This tutorial follows a small three-helix protein, a minibinder of 76 residues, as it is changed step by step to bind an ACT domain-containing protein from Actinomycetes. Both the structures and the binding outcomes here come from computation, not from experiment.

Target sequence: MQEETVGLRERPGSAQERLIPTLKDRAAADDASPTPQDLEVQVPSTPHALADLARAIGDAGVSLEGGGMFAPGTAHYLVSVPDASASASVIDAVRRAGARSVRMNRVVLAPLDQETPGQLGALLTRLADAGVWVRTQYSDHAGALVLVVDAADFDAAHSIVASWESLR

Starting binder: MEKAKKKFKKKLEENGLPPVEELEKVETPEELIKVIMKFLEENADKFEGGGDGPPDYTIDFENPGELKLPPPKKKR

Computed backbone of the complex, before any changes:
């Protein structure tokens, strides 16, 4: 059994991996955490594929902030990697775990008011009216909407979400 | 591994990107991934025409050294 490392909540500074150098060696302060990215993985067709991937990502010291499988054979993991070295580590871990390929996607995060119904539909409508194609959509562990769009649409999607948030 | 290095070199040339001298020292897939990630970090602006941060990318582990870059930034 891997270390039972259920931190205080998800891992709010209470992760059992407090011995991980990245938590103790970050001189840039804890508030400078990198913007998360969507790690999109093409998985082999075996019953252990997802378990192997999730274990490998965890062993690389990367916490999952969200994710899911929304189409057969494709897993999405929301991760925060601070630099190229951390990215290389998680990508190599995913390769060793048997992934066929990996795509790294920028994400647009949209906090939604959990007390107001219909916000998802309203925001997605704004994106659609602007011609933004959303490829993948889910929620992170904090309840924020996570959007993966075509790279060419990223700036537009980011601006639309920022404008949406100011109207709230 | 040598095939993977040749593919990566060819991809860089096809996209007008600078060569990576450290590539000749690469002997393992982990080393290749490190070289690729460092290259993407150092050349992020060349993939998006001056955008911030690294571009979206794809690595195909059945064809190591193959790198798929995003399209150029669209005008709106």
């Amino acid at each position: 059994m891997q270390e039972e490392t259920v931190g205080l909540r998800e891992r709010p500074g209470s992760a059992q991996e407090r011995l991980i150098p990245t938590l103790k060696d970050r001189a840039a302060a804890d508030d400078a955490s990198p913007t998360p990215q969507d790690l999109e993985v093409q998985v082999p067709s075996t019953p252990h594929a997802l378990a192997d991937l999730a274990r490998a990502i965890g062993d690389a010291g990367v916490s999952l902030e969200g994710g899911g499988m929304f189409a057969p054979g494709t897993a999405h993991y929301l991760v925060s990697v601070p630099d190229a070295s951390a990215s290389a580590s998680v990508i190599d871990a995913v390769r060793r775990a048997g992934a066929r390929s990996v795509r790294m996607n920028r994400v647009v995060l949209a906090p939604l008011d959990q007390e107001t119904p219909g916000q998802l539909g309203a925001l997605l409508t704004r994106l659609a009216d602007a011609g933004v194609w959303v490829r993948t959509q889910y929620s992170d562990h904090a309840g924020a909407l996570v959007l993966v769009v075509d790279a060419a649409d990223f700036d537009a999607a980011h601006s639309i979400v920022a404008s949406w948030e100011s109207l709230r | 591994m040598e095939k993977a290095k040749k593919k990566f070199k060819k991809k860089l040339e096809e996209n007008g990107l600078p060569p990576v001298e450290e590539l000749e020292k690469v002997e393992t897939p982990e080393e290749l991934i490190k070289v690729i990630m460092k290259f993407l970090e150092e050349n992020a602006d060349k993939f998006e025409g001056g955008g911030d941060g690294p571009p979206d990318y794809t690595i195909d582990f059945e064809n190591p050294g193959e790198l798929k870059l995003p399209p150029p930034k669209k005008k709106r």

The starting design meets the target in two places. Its third helix lies along a target helix: P29 rests on the target's R95, I33 and M37 reach the greasy patch around A88 and I91, K34 touches A88, and E41 hydrogen-bonds to the backbone of A84. E30 sits uncomfortably near the target's D92, since both are acidic. Next comes a short strand, Y57 to D60, which runs beside a target strand, with Y57 and I59 pairing backbone to backbone with M104 and V102. Around the strand, D56 forms a salt bridge with R106, T58 hydrogen-bonds to R103, F61 covers I91 through V102, and E62 forms a salt bridge with R100.

Start with three swaps at once: M37N+D60L+F61Y. On the binder's helix, M37 touches the target's A84, S87, A88 and I91. D60, in the strand, only grazes R100 and S101. F61 lies against I91, R95 and the R100 to V102 stretch, and its backbone pairs with R100. Would this variant be preferred over the starting design for engaging the target?

Result: No, the starting design is predicted to bind far better, and it stays. The model finds no dependable placement for the variant, so there are no new contacts to read. Polar N37 in a greasy patch is a plausible problem, but three swaps came together and none can be singled out.

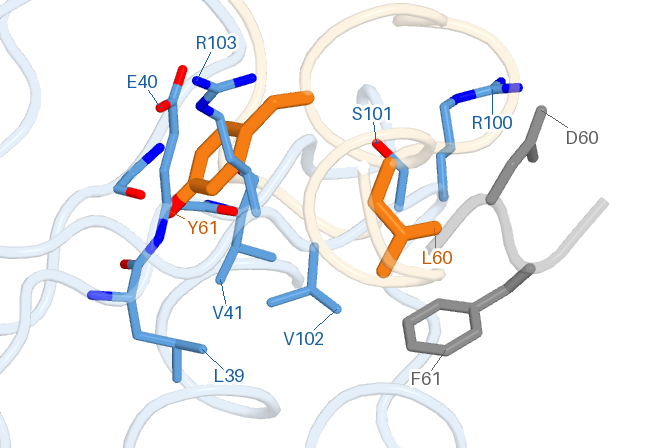
Close-up of F61Y and D60L laid onto the earlier pose, near the target's R100, S101 and V102, with old side chains gray, new ones orange and target residues blue. Only one of the repeated predictions is pictured each time, with dashes for its possible hydrogen bonds; the discussion ignores those that don't recur across predictions.

Now a single swap in the binder's strand, Y57R. The tyrosine rests on the target's I91 and M104 and pairs with M104 through its backbone. Is the Y57R variant predicted to be the better binder here?

Result: No, it is predicted to be worse, and the starting design is kept. The variant's pose is too uncertain to list contacts. A likely reason is that a charged arginine suits the greasy I91 and M104 less well than an aromatic ring does.

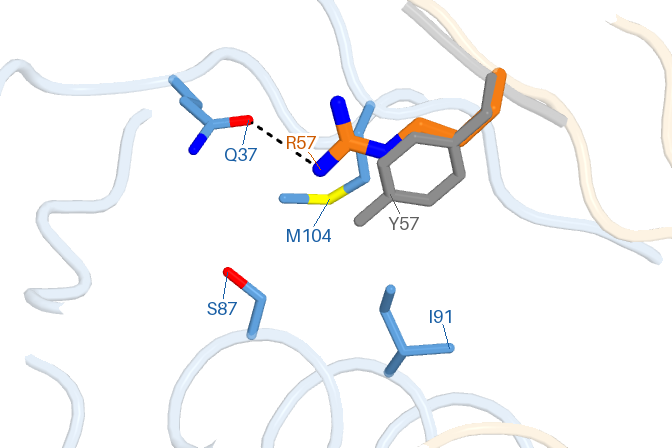
Close-up of Y57R beside the target's Q37, S87, I91 and M104.

Just before the strand sits D56, which touches the target's N105, forms a salt bridge with R106 and hydrogen-bonds to that residue's backbone. The swap is D56E, the same charge on a longer side chain. Would it disrupt binding to the target?

Result: No, it is predicted to improve binding, and D56E becomes the best design so far. E56 keeps the contacts with N105 and R106 and adds a salt bridge with R103. The extra length probably lets one acid serve two arginines. M37 and Y57 give up their contact with I91 in this model.

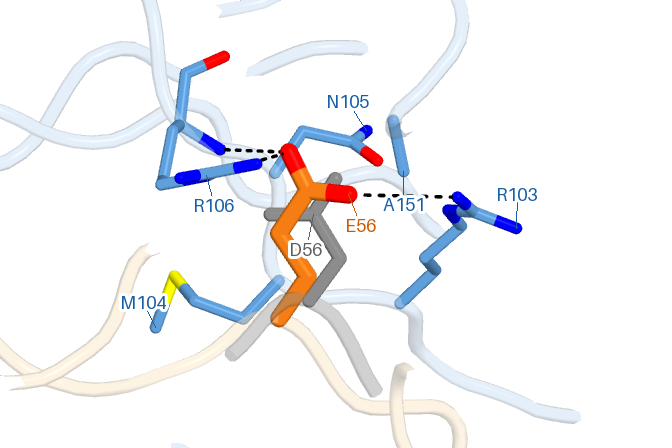
Close-up of D56E near the target's R103, N105 and R106.

The next variant combines E56K+F61K+E62Y. E56 holds the salt bridges just described. F61 covers the target's I91, V94, R95 and A99 to V102, and pairs with R100. E62 now only brushes R100. Does this combination cost us anything in binding to the target?

Result: Yes, a large loss of binding is predicted, and the variant is dropped. Again no reliable pose emerges. Two new lysines facing an arginine-rich surface should be repelled, which may explain much of the loss, though the three swaps can't be separated.

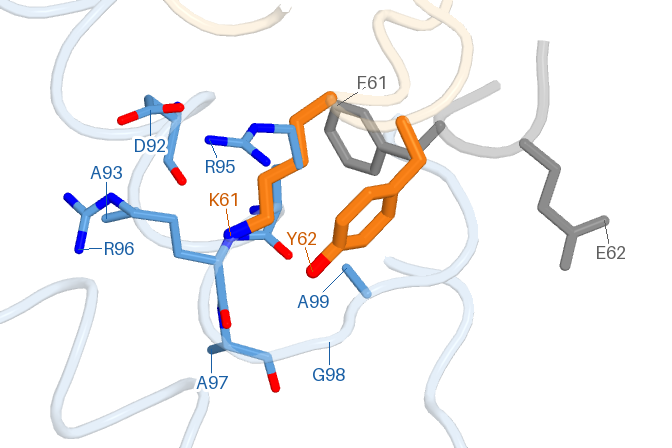
Close-up of F61K and E62Y laid onto the earlier pose, near the target's R95 and A99.

In the binder's glycine-rich loop, G49 offers a backbone hydrogen bond to the target's R106. The swap is G49N, which adds a small polar side chain. Would the G49N variant be preferred over the best design so far?

Result: No; neither is predicted to bind better, so the design stays unchanged. N49 still hydrogen-bonds to R106 and also rests against it. The added contact seems to bring no net gain.

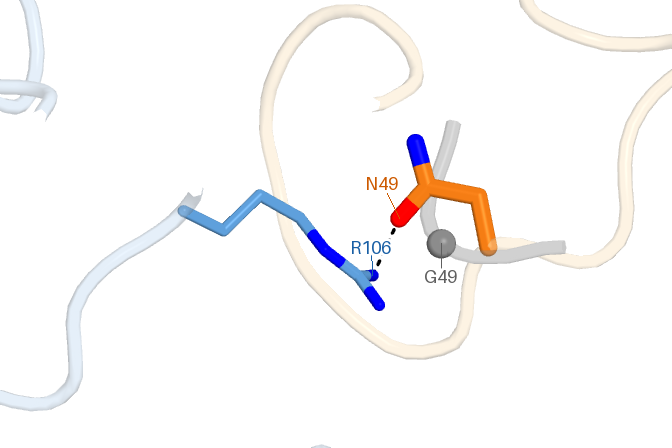
Close-up of G49N next to the target's R106.

P55, in the loop leading to the strand, has no steady contact with the target. The swap is P55L. Is this variant predicted to be the better binder?

Result: Yes, it is predicted to be better, and P55L is carried forward. The contacts say little about why: L55 just grazes the target's Q37 and M104, while G49 loses its backbone hydrogen bond to R106.

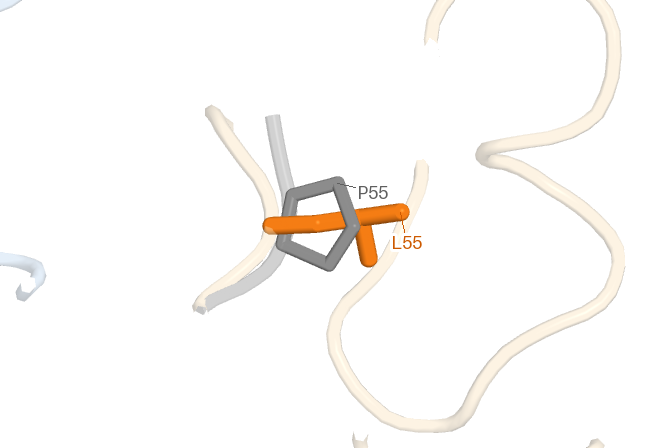
Close-up of P55L, with no target residue close enough to be drawn.

Three swaps arrive together again: I33Y+P54L+E62Y. I33, on the helix, sits against the target's A88, I91 and D92. P54, in the loop, touches Q37. E62 lightly touches R100. Would this variant disrupt binding to the target?

Result: Yes, binding is predicted to be badly disrupted, and the variant is set aside. The model gives no trustworthy pose. A bulky tyrosine may not fit where I33 sits, and E62Y removes an acid near an arginine, but the trial can't say which swap matters.

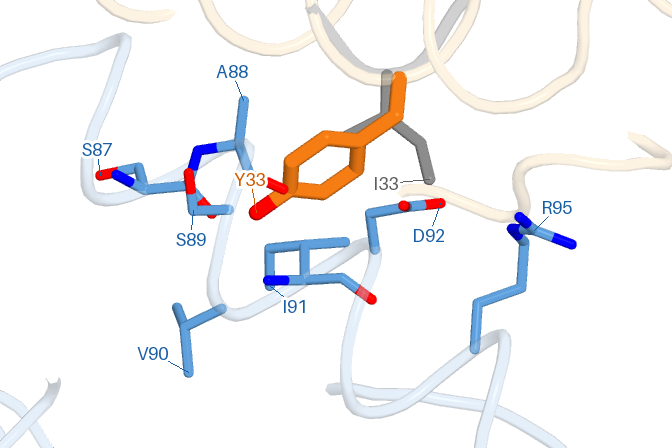
Close-up of I33Y laid onto the earlier pose, near the target's A88, I91 and D92.

Near the binder's tail, P72 has no steady contact with the target. The swap is P72V. Does it cost us anything in binding?

Result: No, it is predicted to gain binding, and P72V joins the best design so far. V72 doesn't touch the target either. M37, Y57 and I59 now all reach I91, but nothing shows how a tail residue would cause that, so the gain remains unexplained.

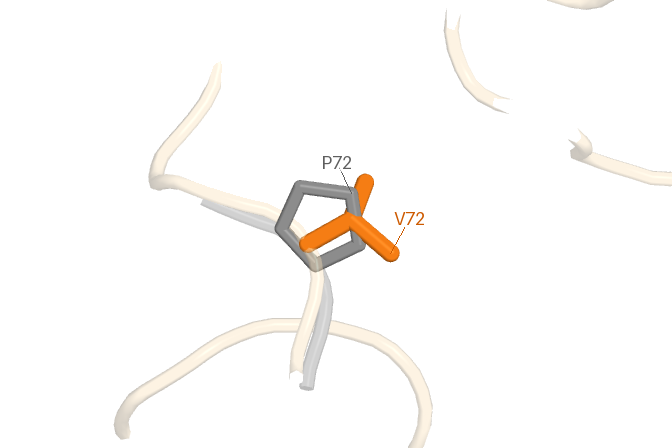
Close-up of P72V, with no target residue close enough to be drawn.

F61Y returns, this time alone. F61 lies over the target's I91, V94, R95 and A99 to V102, with its backbone paired to R100. Would the F61Y variant be preferred over the best design so far?

Result: No; the two are predicted to be comparable, and F61 stays. Y61 keeps every one of those contacts and adds a side-chain hydrogen bond to the backbone of I91, while I59 loses I91 and E62 loses R100. The aromatic ring is retained, which probably matters most. It also makes F61Y an unlikely sole culprit in the opening triple swap.

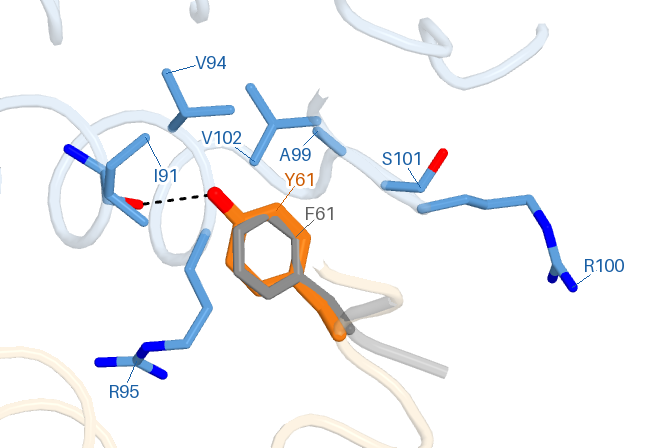
Close-up of F61Y among the target's I91, V94, R95 and A99 to V102.

In the middle of the binder's strand, I59 touches the target's I91 and pairs with V102 through its backbone. The swap is I59S. Is this variant predicted to be the better binder here?

Result: No, it is predicted to be far worse, and I59 is kept. No confident placement is available for S59. Serine is small and polar, so losing the greasy side chain is the likely cause.

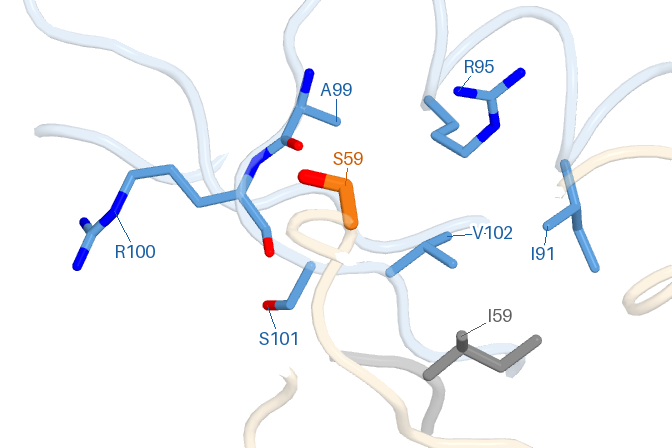
Close-up of I59S laid onto the earlier pose, near the target's I91, R100 and V102.

P64, in the loop after the strand, makes no steady contact with the target. The swap is P64D. Would it disrupt binding?

Result: No, it is predicted to enhance binding, and P64D is carried forward. D64 itself touches nothing on the target. Nearby, E62 gains a backbone pairing with R100, while I59 and F61 lose I91 and F61 also loses V94. These mixed changes don't account for the gain.

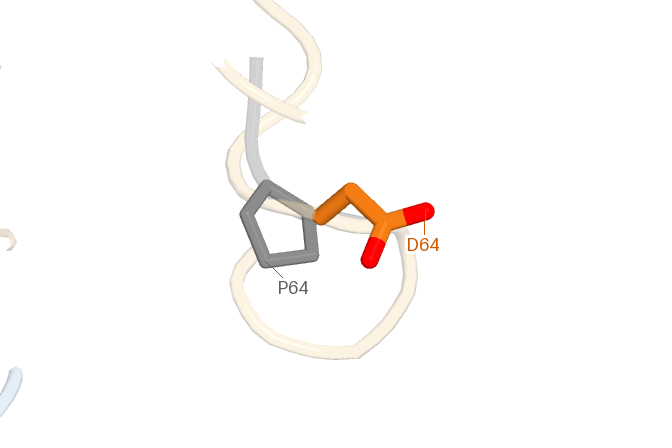
Close-up of P64D, with no target residue close enough to be drawn.

Back on the helix, M37 now touches the target's A84, S87 and A88. The swap is M37I, greasy for greasy. Does it cost us anything in binding to the target?

Result: Yes, some binding is predicted to be lost, and M37 stays. I37 reaches I91 but gives up S87. Since both residues are greasy, shape is the likelier issue: isoleucine is shorter and branched, methionine long and flexible.

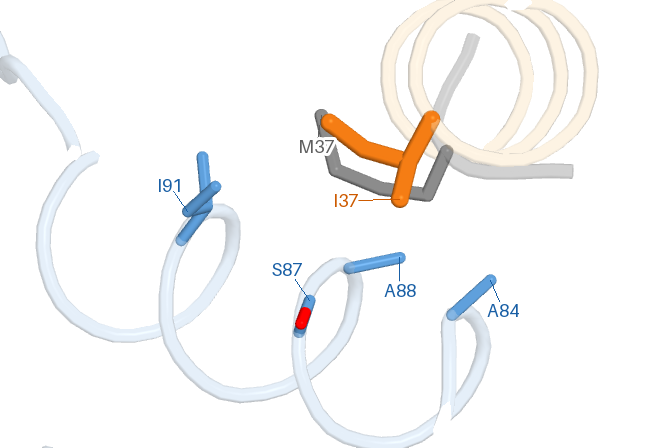
Close-up of M37I near the target's A84, S87, A88 and I91.

F61 is tested once more, with F61I. The phenylalanine currently covers the target's R95 and A99 to V102, and pairs with R100. Would the F61I variant be preferred over the best design so far?

Result: No, the best design so far is predicted to bind better, and it is kept. I61 keeps the backbone pairing and most contacts but loses V102, and P54 loses T35. Isoleucine is greasy too, so the missing aromatic ring is the probable reason.

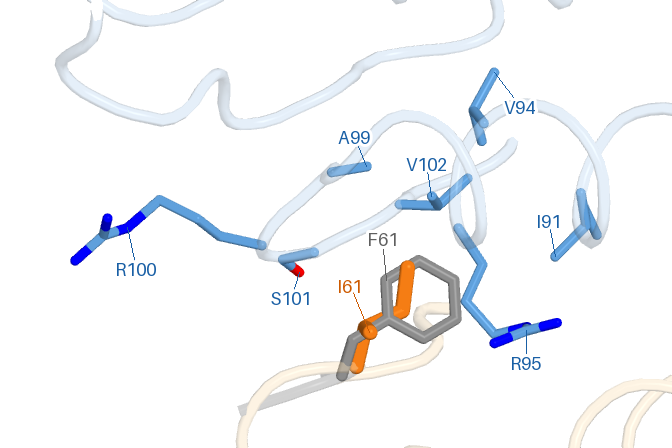
Close-up of F61I near the target's R95, A99, R100, S101 and V102.

E30, on the helix, sits against the target's D92, acid beside acid. The swap E30N removes the binder's charge. Is this variant predicted to be the better binder?

Result: No, it is predicted to be comparable, and E30 stays. N30 hydrogen-bonds to D92, while P54 loses T35. Relieving the repulsion looks sensible, yet it appears to matter little here.

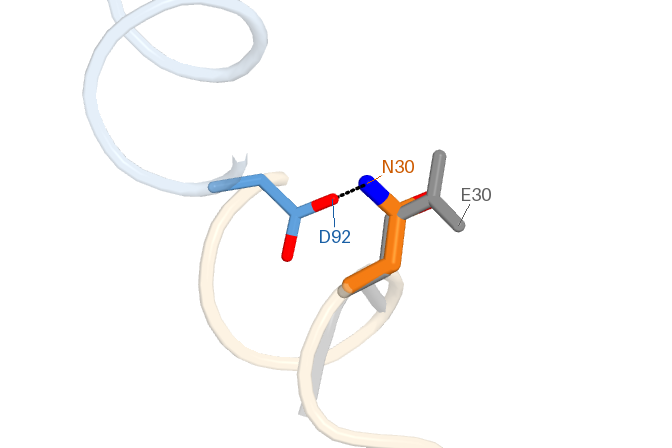
Close-up of E30N beside the target's D92.

E56 forms salt bridges with the target's R103 and R106, touches N105 and hydrogen-bonds to the backbone of R106. The swap E56V takes all that charge away. Would it disrupt binding to the target?

Result: No, binding is predicted to be about the same, and E56 is retained. V56 only rests against R106, but the backbones of G49, G53 and P54 each gain a hydrogen bond to that arginine. These may make up for the lost salt bridges.

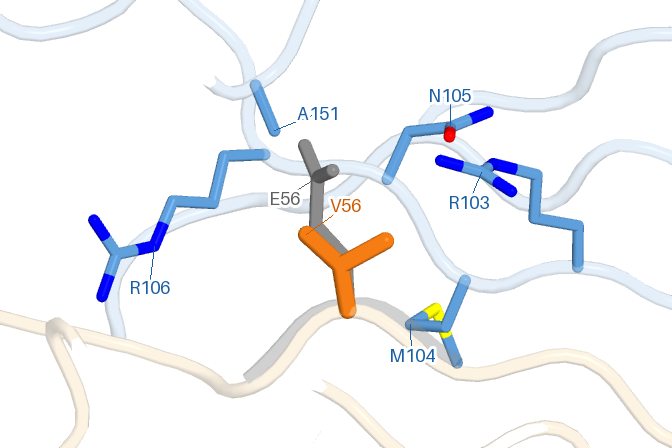
Close-up of E56V near the target's R103, N105 and R106.

Another combination follows: K38D+P54Q+Y57F. K38, on the helix, just grazes the target's A84. P54 touches T35 and Q37. Y57 rests on M104 and pairs with it through the backbone. Does this variant cost us anything in binding?

Result: No, it is predicted to gain binding, and all three swaps are carried forward. Q54 hydrogen-bonds to the backbone of T35 and touches Q37 and R106. F57 keeps M104 and also meets I91, while D38 still only grazes A84. G49 and G51 gain backbone hydrogen bonds to R106, though E56 loses its contacts with N105 and R106 other than the salt bridge. The gain belongs to the set, not to any one swap.

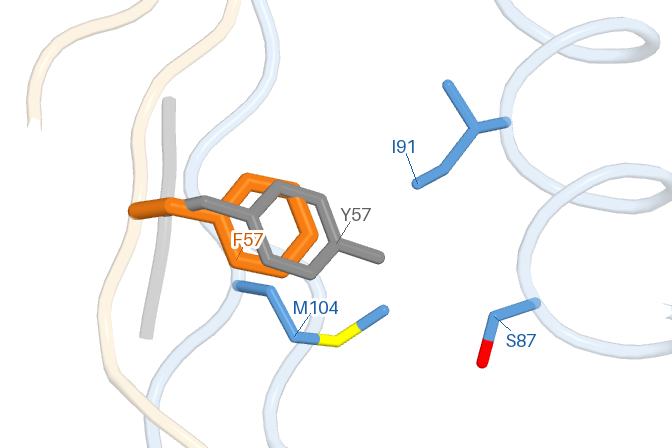
Close-up of Y57F near the target's S87, I91 and M104.

E48 opens the glycine-rich loop and sits against the target's A152. The swap is E48G, which removes the side chain. Would the E48G variant be preferred over the best design so far?

Result: No, the best design so far is predicted to bind far better, and E48 stays. G48 leaves A152 and only skims R106, while G49 and G51 lose their backbone hydrogen bonds to R106. F61 regains I91, which evidently isn't enough. Glycine's extra flexibility may loosen this loop.

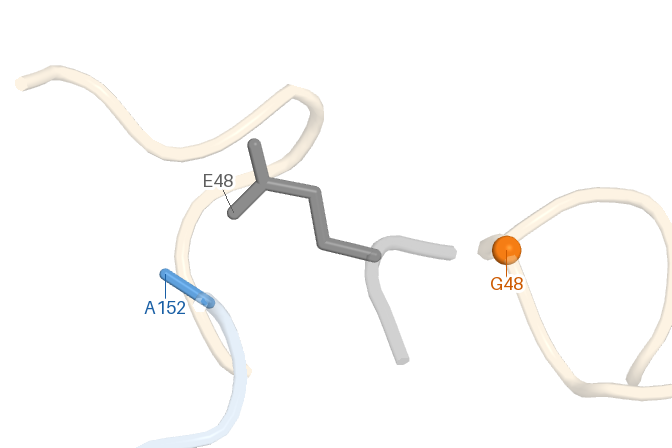
Close-up of E48G near the target's A152.

The overall best is therefore the design carrying D56E, P55L, P72V, P64D, K38D, P54Q and Y57F, predicted to bind far better than the starting one.

Final binder: MEKAKKKFKKKLEENGLPPVEELEKVETPEELIKVIMDFLEENADKFEGGGDGQLEFTIDFENDGELKLPPVKKKR

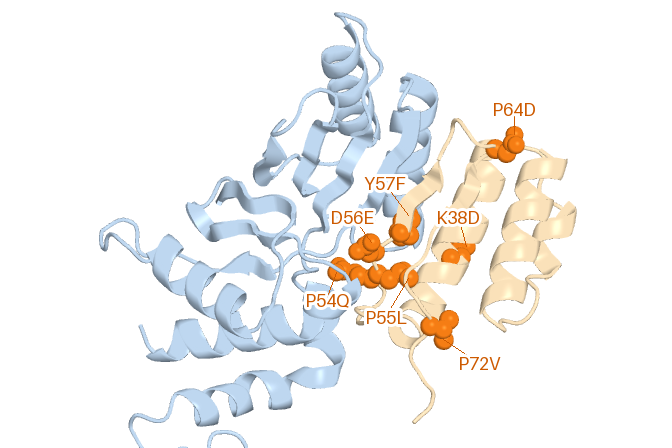
The whole final complex, target pale blue and binder pale orange, with side chains that differ from the start as orange spheres.

What does this target want from a binder? The predictions favor a greasy helix face over A84, S87, A88 and I91. Position 37 prefers methionine to isoleucine, and I33 sits well beside it, though tyrosine there was tried only in a combination. In the strand, position 59 needs a greasy side chain, and position 57 favors an aromatic one over arginine. Position 61 wants an aromatic ring: phenylalanine and tyrosine are comparable, isoleucine is weaker.

The target's arginines, R100, R103, R106 and R135, favor acidic or neutral partners. At position 56, glutamate is predicted to beat aspartate, yet valine does about as well, so charge there helps form contacts without being essential. Lysine at 56 and 61 appeared only in a failed combination, but adding positive charge here looks risky. E62 faces R100 and is best left acidic, with the same caution, because its replacement was never tested alone. In the loop, keep E48; position 49 tolerates either glycine or asparagine.

Finally, the gains at 55, 64 and 72 came with little or no direct contact. Positions away from the interface are worth testing, even when the model can't say why they help.